Engineer: How can a binder cover a greasy helical surface while also satisfying the backbone hydrogen bonds of a strand edge beside it? That is the problem at this site on a HIT domain-containing protein from Actinomycetota.

The target sequence is: MYDDADCVLCRVIEDGTYVVWRDDLVAVILNAFPYTSGHVMVLPVRHVGEVEEIAHDEVAPLWAAVAKAVVAIKAGYSPDGLNMGANIGRVAGAGIPGHFHVHVLPRWGADTNFMTSVAEARVLPEALPSSLERLRKAWPA

The starting minibinder is: QTEIERLIEIFIFIPEKALEEGSVKIWVTINKDHYDVYLMKPDEEDDTWEVRYMRLDKNGKILKSYEFEIPKDEEEQ

Structure prediction before any mutation:
Amino acid sequence: MYDDADCVLCRVIEDGTYVVWRDDLVAVILNAFPYTSGHVMVLPVRHVGEVEEIAHDEVAPLWAAVAKAVVAIKAGYSPDGLNMGANIGRVAGAGIPGHFHVHVLPRWGADTNFMTSVAEARVLPEALPSSLERLRKAWPA
Amino acid sequence: QTEIERLIEIFIFIPEKALEEGSVKIWVTINKDHYDVYLMKPDEEDDTWEVRYMRLDKNGKILKSYEFEIPKDEEEQ
């Protein structure tokens, strides 16, 4: 049994400070420890940890939000490409396995090592509040 | 928005594919003219990830696909 009162992602969503966009079902938030500027996480508002526990009515909104995050990052950062993905549970190396989330982040560089692509993401020196404003401004309707 | 429609179509398909194969890591690299998709699950008998790789064109057609194994390393995401 997990306790959502201790979940940092639930607190970030409730706090709202670094929420790029949300509706009643899905939230898009900045990663507080980004590999690069523009690194967001897309997640259900509901505290669920496993992909098969995601409700039927959450699936399409979740992936639509991922797609919108891709558009916003392209518009805001003009990257060479993007990486996106999810690590499901502690076995997959998820930092917060009790709350499912999808990473979306820009990528720069011509050569992509698909084994380490997230770890080799370019670091841009941008403060979180500046990233927030940029992504909110670029967010598609 | 054609790109958003393509991405939604691919991303709806990825969770279904991951559940079918028992994958616990789902990663996509979005490139200019293609997508690289990585579906990975732990090999319970070895200290490796079993990886199914697919390269898709922008319409979602599989251009190539193969499987391989890589050593496990813990990487925080």

Analyst: The binder lays its first helix over target Trp63, Ala67 and Val70, and pairs its first strand with the target backbone from Leu82 to Ile88. All structures and binding effects here are computed and would need confirming by experiment. Each variant is compared with its parent, the best design so far.

Engineer: Is p.Gln77Ala enhancing, neutral or detrimental for affinity?

Analyst: Neutral, by prediction. The binder's last residue loses its backbone hydrogen bond to target Gly95, and binder Val24 and Trp27 lose some packing, apparently at little cost. The starting design remains the parent.

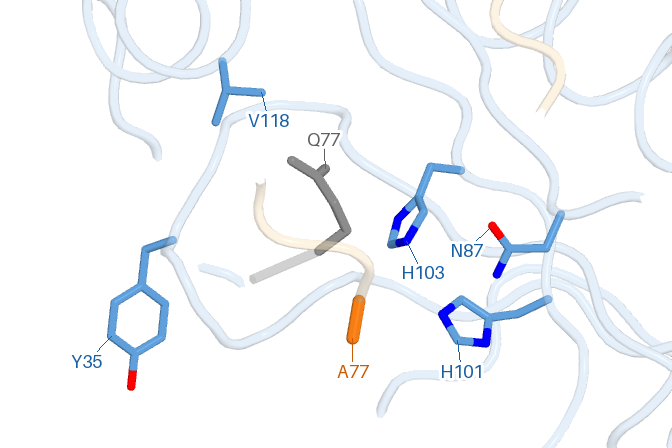
The p.Gln77Ala site, with the old side chain gray, the new one orange, and target residues including Tyr35 and Asn87 blue. Dashes in these pictures mark polar contacts in a single prediction; the text follows the consensus of the predictions, so the two can differ.

Engineer: Does the binder attach better after p.Ile70Phe?

Analyst: No, it is modelled to attach about as before. Either side chain on this fourth strand rests against target Met115, so the ring finds no new partner.

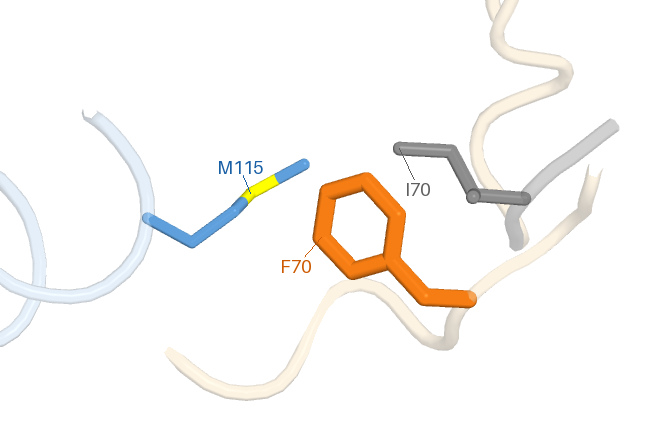
Replacement p.Ile70Phe beside target Met115.

Engineer: Does p.Glu75Asp give the target a stronger partner?

Analyst: No, an equivalent one is predicted. Neither acid at this loop position makes lasting contact with the target.

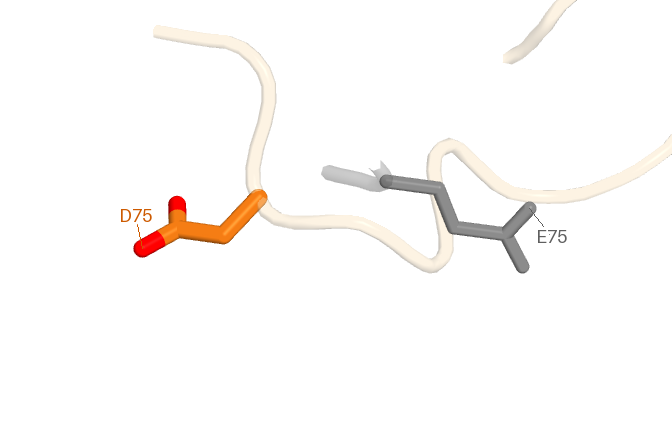
Replacement p.Glu75Asp, with the old binder overlaid on the new pose and no target residue near enough to draw.

Engineer: Does p.Gln77Ser raise, lower or preserve binding?

Analyst: It preserves predicted binding. The binder's tail trades its bond to target Gly95 for hydrogen bonds to Tyr35. Since alanine does as well with neither, the tail probably contributes little.

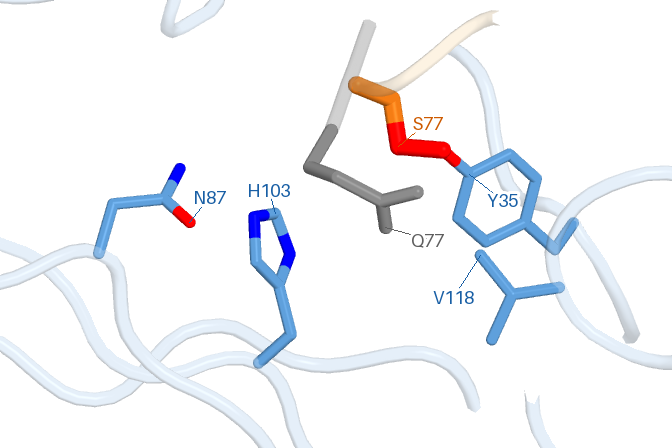
Replacement p.Gln77Ser with target Tyr35, Asn87, His103 and Val118.

Engineer: What is the expected effect of p.Leu19Arg?

Analyst: Essentially none is expected. This helix position exchanges packing against target Val51 for Ile88, while binder Val24 and Trp27 shed some contacts. Arginine's long hydrocarbon stem may stand in for leucine.

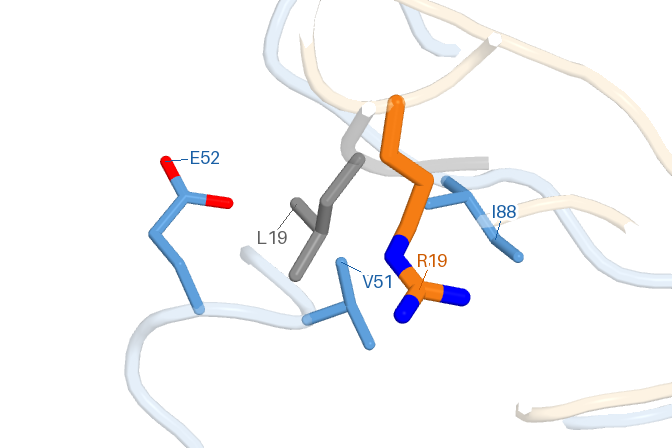
Replacement p.Leu19Arg with target Val51, Glu52 and Ile88.

Engineer: How would you classify p.Phe68Met?

Analyst: As neutral for computed affinity. The ring on the binder's fourth strand lies against target Phe114, whereas methionine holds no persistent contact, suggesting that this aromatic pairing is dispensable.

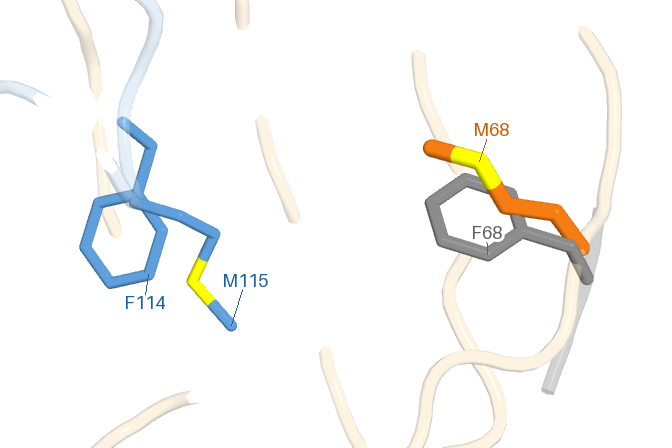
Replacement p.Phe68Met with target Phe114 and Met115.

Engineer: After p.Val24Asp, does the binder attach better?

Analyst: Yes, far better in the prediction, and this variant becomes the parent. The first-strand residue keeps its backbone bond to target Ile88, adds one to Gly89, and packs against Gly89 and Val91 instead of Ala92. Binder Ile12 also reaches target Trp63, although binder Lys25 and Trp27 each lose a hydrogen bond. Because the added bond joins backbones, aspartate may help by changing how the strand sits against the target loop.

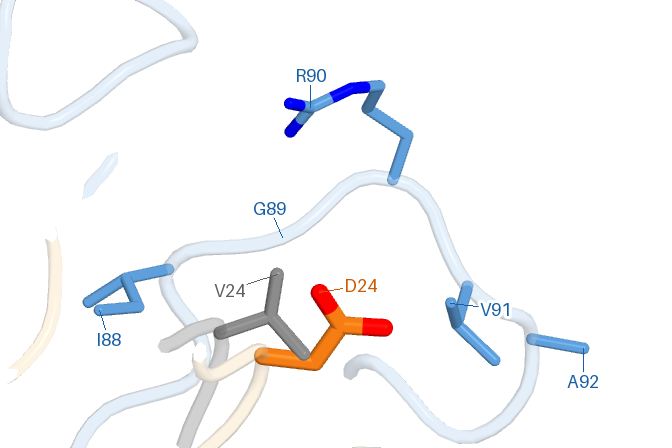
Replacement p.Val24Asp beside the target loop from Ile88 to Ala92.

Engineer: Does p.Ile8Gln make a stronger partner than this parent?

Analyst: Yes, a stronger one is predicted, and it is carried forward. Isoleucine on the binder helix touches only target Ala64. Glutamine keeps that contact, adds Trp63 and hydrogen-bonds to the backbone of Ala60, so its stem and its amide both seem useful. Binder Glu3 also gains packing against target Val71.

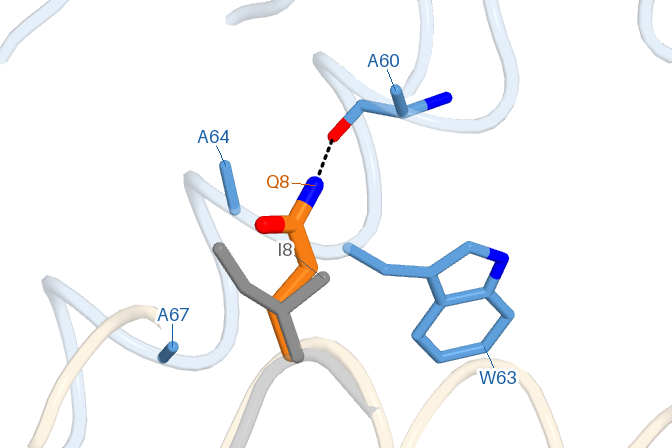
Replacement p.Ile8Gln with target Ala60, Trp63, Ala64 and Ala67.

Engineer: Is binding raised, lowered or preserved by p.Ile4Val?

Analyst: Preserved, as modelled. The shorter helix side chain keeps target Lys68 but no longer reaches Val71 or Pro140, a loss that seems tolerable. The parent keeps isoleucine.

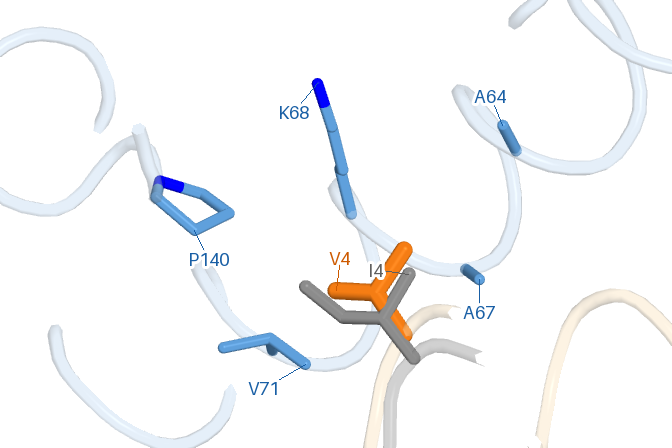
Replacement p.Ile4Val with target residues including Lys68, Val71 and Pro140.

Engineer: What should p.Leu19Ala do to binding?

Analyst: It is expected to diminish it. Leucine in this parent covers target Val51 and Ile88, and alanine reaches neither. Given the earlier tolerance of arginine, length appears to matter more here than a wholly nonpolar side chain.

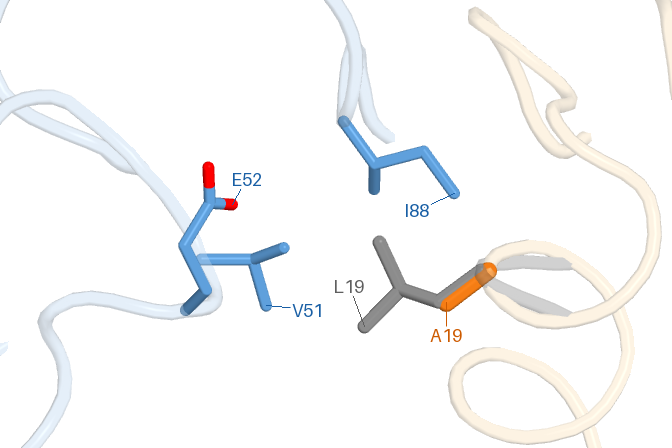
Replacement p.Leu19Ala with target Val51, Glu52 and Ile88.

Engineer: Is p.Ile12Lys enhancing, neutral or detrimental?

Analyst: Detrimental to predicted affinity. Both helix residues touch target Trp63. Elsewhere, binder Glu3 loses target Val71 and binder Phe68 gains target Phe114. These contacts do not clearly explain the decline, though a charge may be costly beside the indole ring.

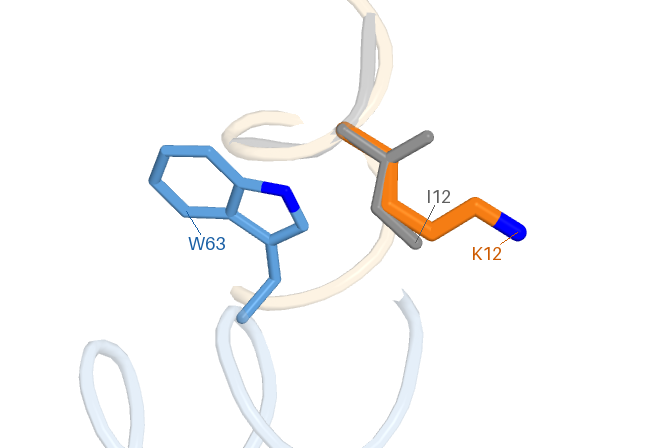
Replacement p.Ile12Lys beside target Trp63.

Engineer: Does the binder attach better with p.Gln8Phe?

Analyst: No, it is predicted to attach far less well. The ring meets target Val59 and Trp63 but gives up the Ala60 hydrogen bond and the Ala64 contact. Binder Glu3 and Ile4 also lose packing partners, and new contacts from binder Ile4 and Trp27 evidently do not compensate.

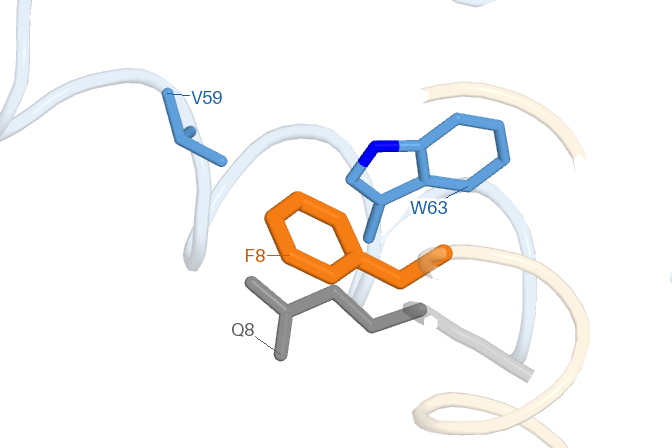
Replacement p.Gln8Phe with target Val59 and Trp63, the old binder overlaid on the new pose.

Engineer: Does p.Gln8Leu offer the target a stronger partner?

Analyst: No, a much weaker one by prediction. Leucine retains only target Trp63, and binder Glu3 and Ile4 lose the same contacts again, despite some gains. Isoleucine, phenylalanine and leucine all trail glutamine, which suggests that its hydrogen bond helps seat the helix.

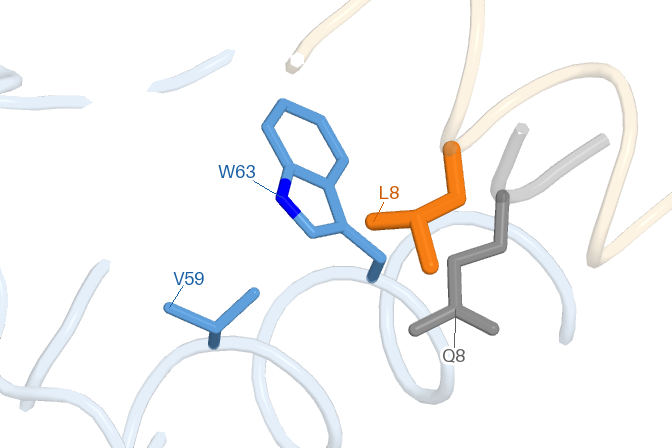
Replacement p.Gln8Leu with target Val59 and Trp63, the old binder overlaid on the new pose.

Engineer: Does p.Leu7Tyr raise, lower or preserve binding?

Analyst: It preserves computed binding. Tyrosine keeps the helix's packing against target Ala67 and Val70, adds Val71 and hydrogen-bonds to Lys74. The contacts alone do not explain why these additions bring no gain. Leucine stays.

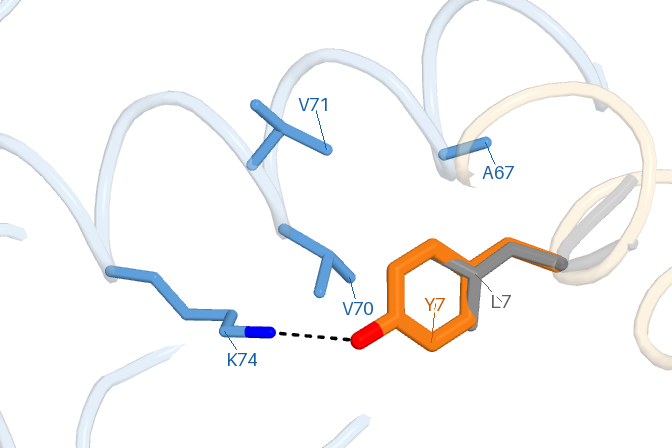
Replacement p.Leu7Tyr with target Ala67, Val70, Val71 and Lys74.

Engineer: What effect is expected from p.Asp24Gln?

Analyst: No appreciable effect is expected, so aspartate stays. Glutamine keeps the backbone bond to target Ile88, loses Gly89 and leans on Val91. Neither the negative charge nor the Gly89 bond therefore seems essential. The advantage over valine may come from polarity or from having no branch next to the backbone.

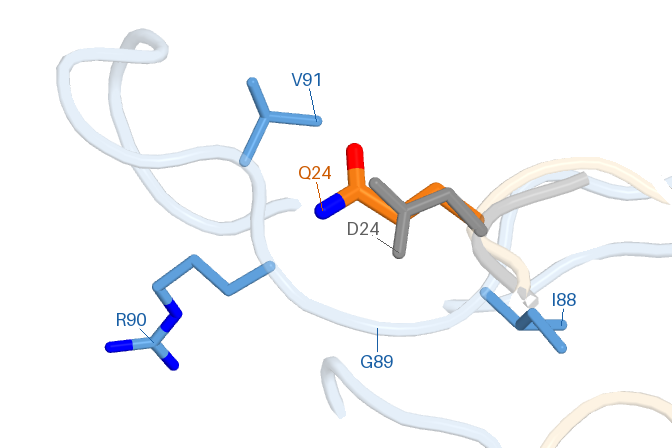
Replacement p.Asp24Gln with target Ile88, Gly89, Arg90 and Val91.

Engineer: How do you classify p.Pro15Tyr?

Analyst: As enhancing for predicted affinity, and this variant becomes the parent. Proline touches target Trp63, while tyrosine spans both Trp63 and Val59, although binder Leu19 loses target Ile88. The ring probably covers this nonpolar patch more fully, and removing proline may also suit the binder helix.

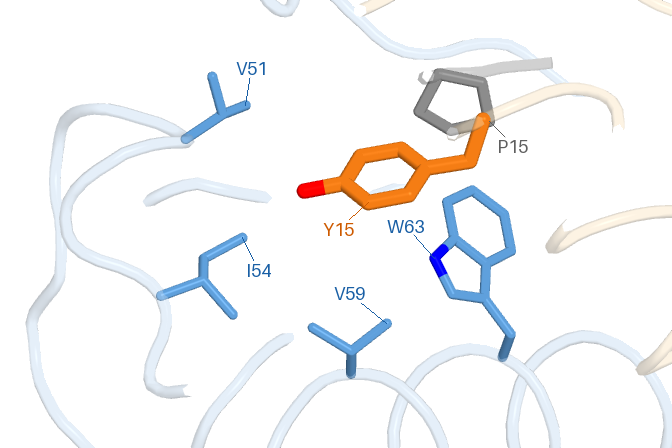
Replacement p.Pro15Tyr with target Val51, Ile54, Val59 and Trp63.

Engineer: Does the binder attach better after p.Ser23Tyr?

Analyst: No, modelled attachment is about as before, and serine stays. Serine in this loop only grazes target Ile88 and Gly89, and tyrosine merely brushes Ile88, so its bulk seems to go unused.

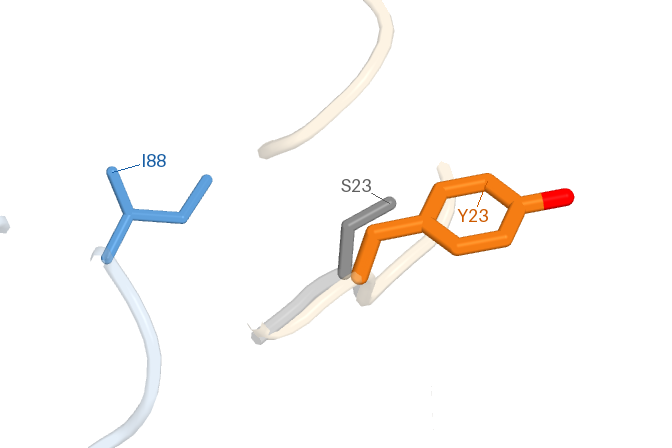
Replacement p.Ser23Tyr beside target Ile88.

Engineer: Which design comes out best overall?

Analyst: The one carrying p.Ile8Gln/p.Pro15Tyr/p.Val24Asp. It is predicted to bind far better than the start, with a confidently modelled interface.

Its sequence is: QTEIERLQEIFIFIYEKALEEGSDKIWVTINKDHYDVYLMKPDEEDDTWEVRYMRLDKNGKILKSYEFEIPKDEEEQ

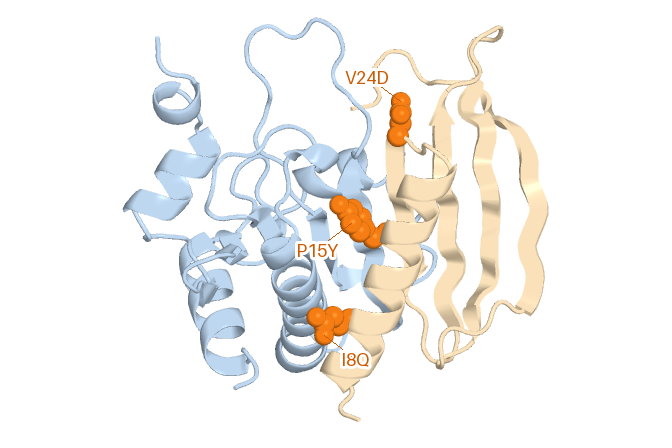
The whole final complex, with the target pale blue, the binder pale orange and side chains that differ from the start as orange spheres.

Engineer: What does this target want from a binder?

Analyst: The predictions favor a paired strand beside a closely packed helix. Binder Asp24, Ile26, Val28 and Ile30 make backbone bonds along the target from Gly89 back to Leu82, while binder Leu7, Phe11 and Ile12 cover the target helix around Trp63, Ala67 and Val70.

On the binder, they favor glutamine at position 8 to bond with target Ala60, tyrosine at 15 over target Val59 and Trp63, a long side chain at 19, and aspartate or glutamine at 24. They disfavor purely hydrophobic residues at 8, lysine at 12, alanine at 19 and valine at 24. The replacements tried in the binder's fourth strand and tail make little predicted difference.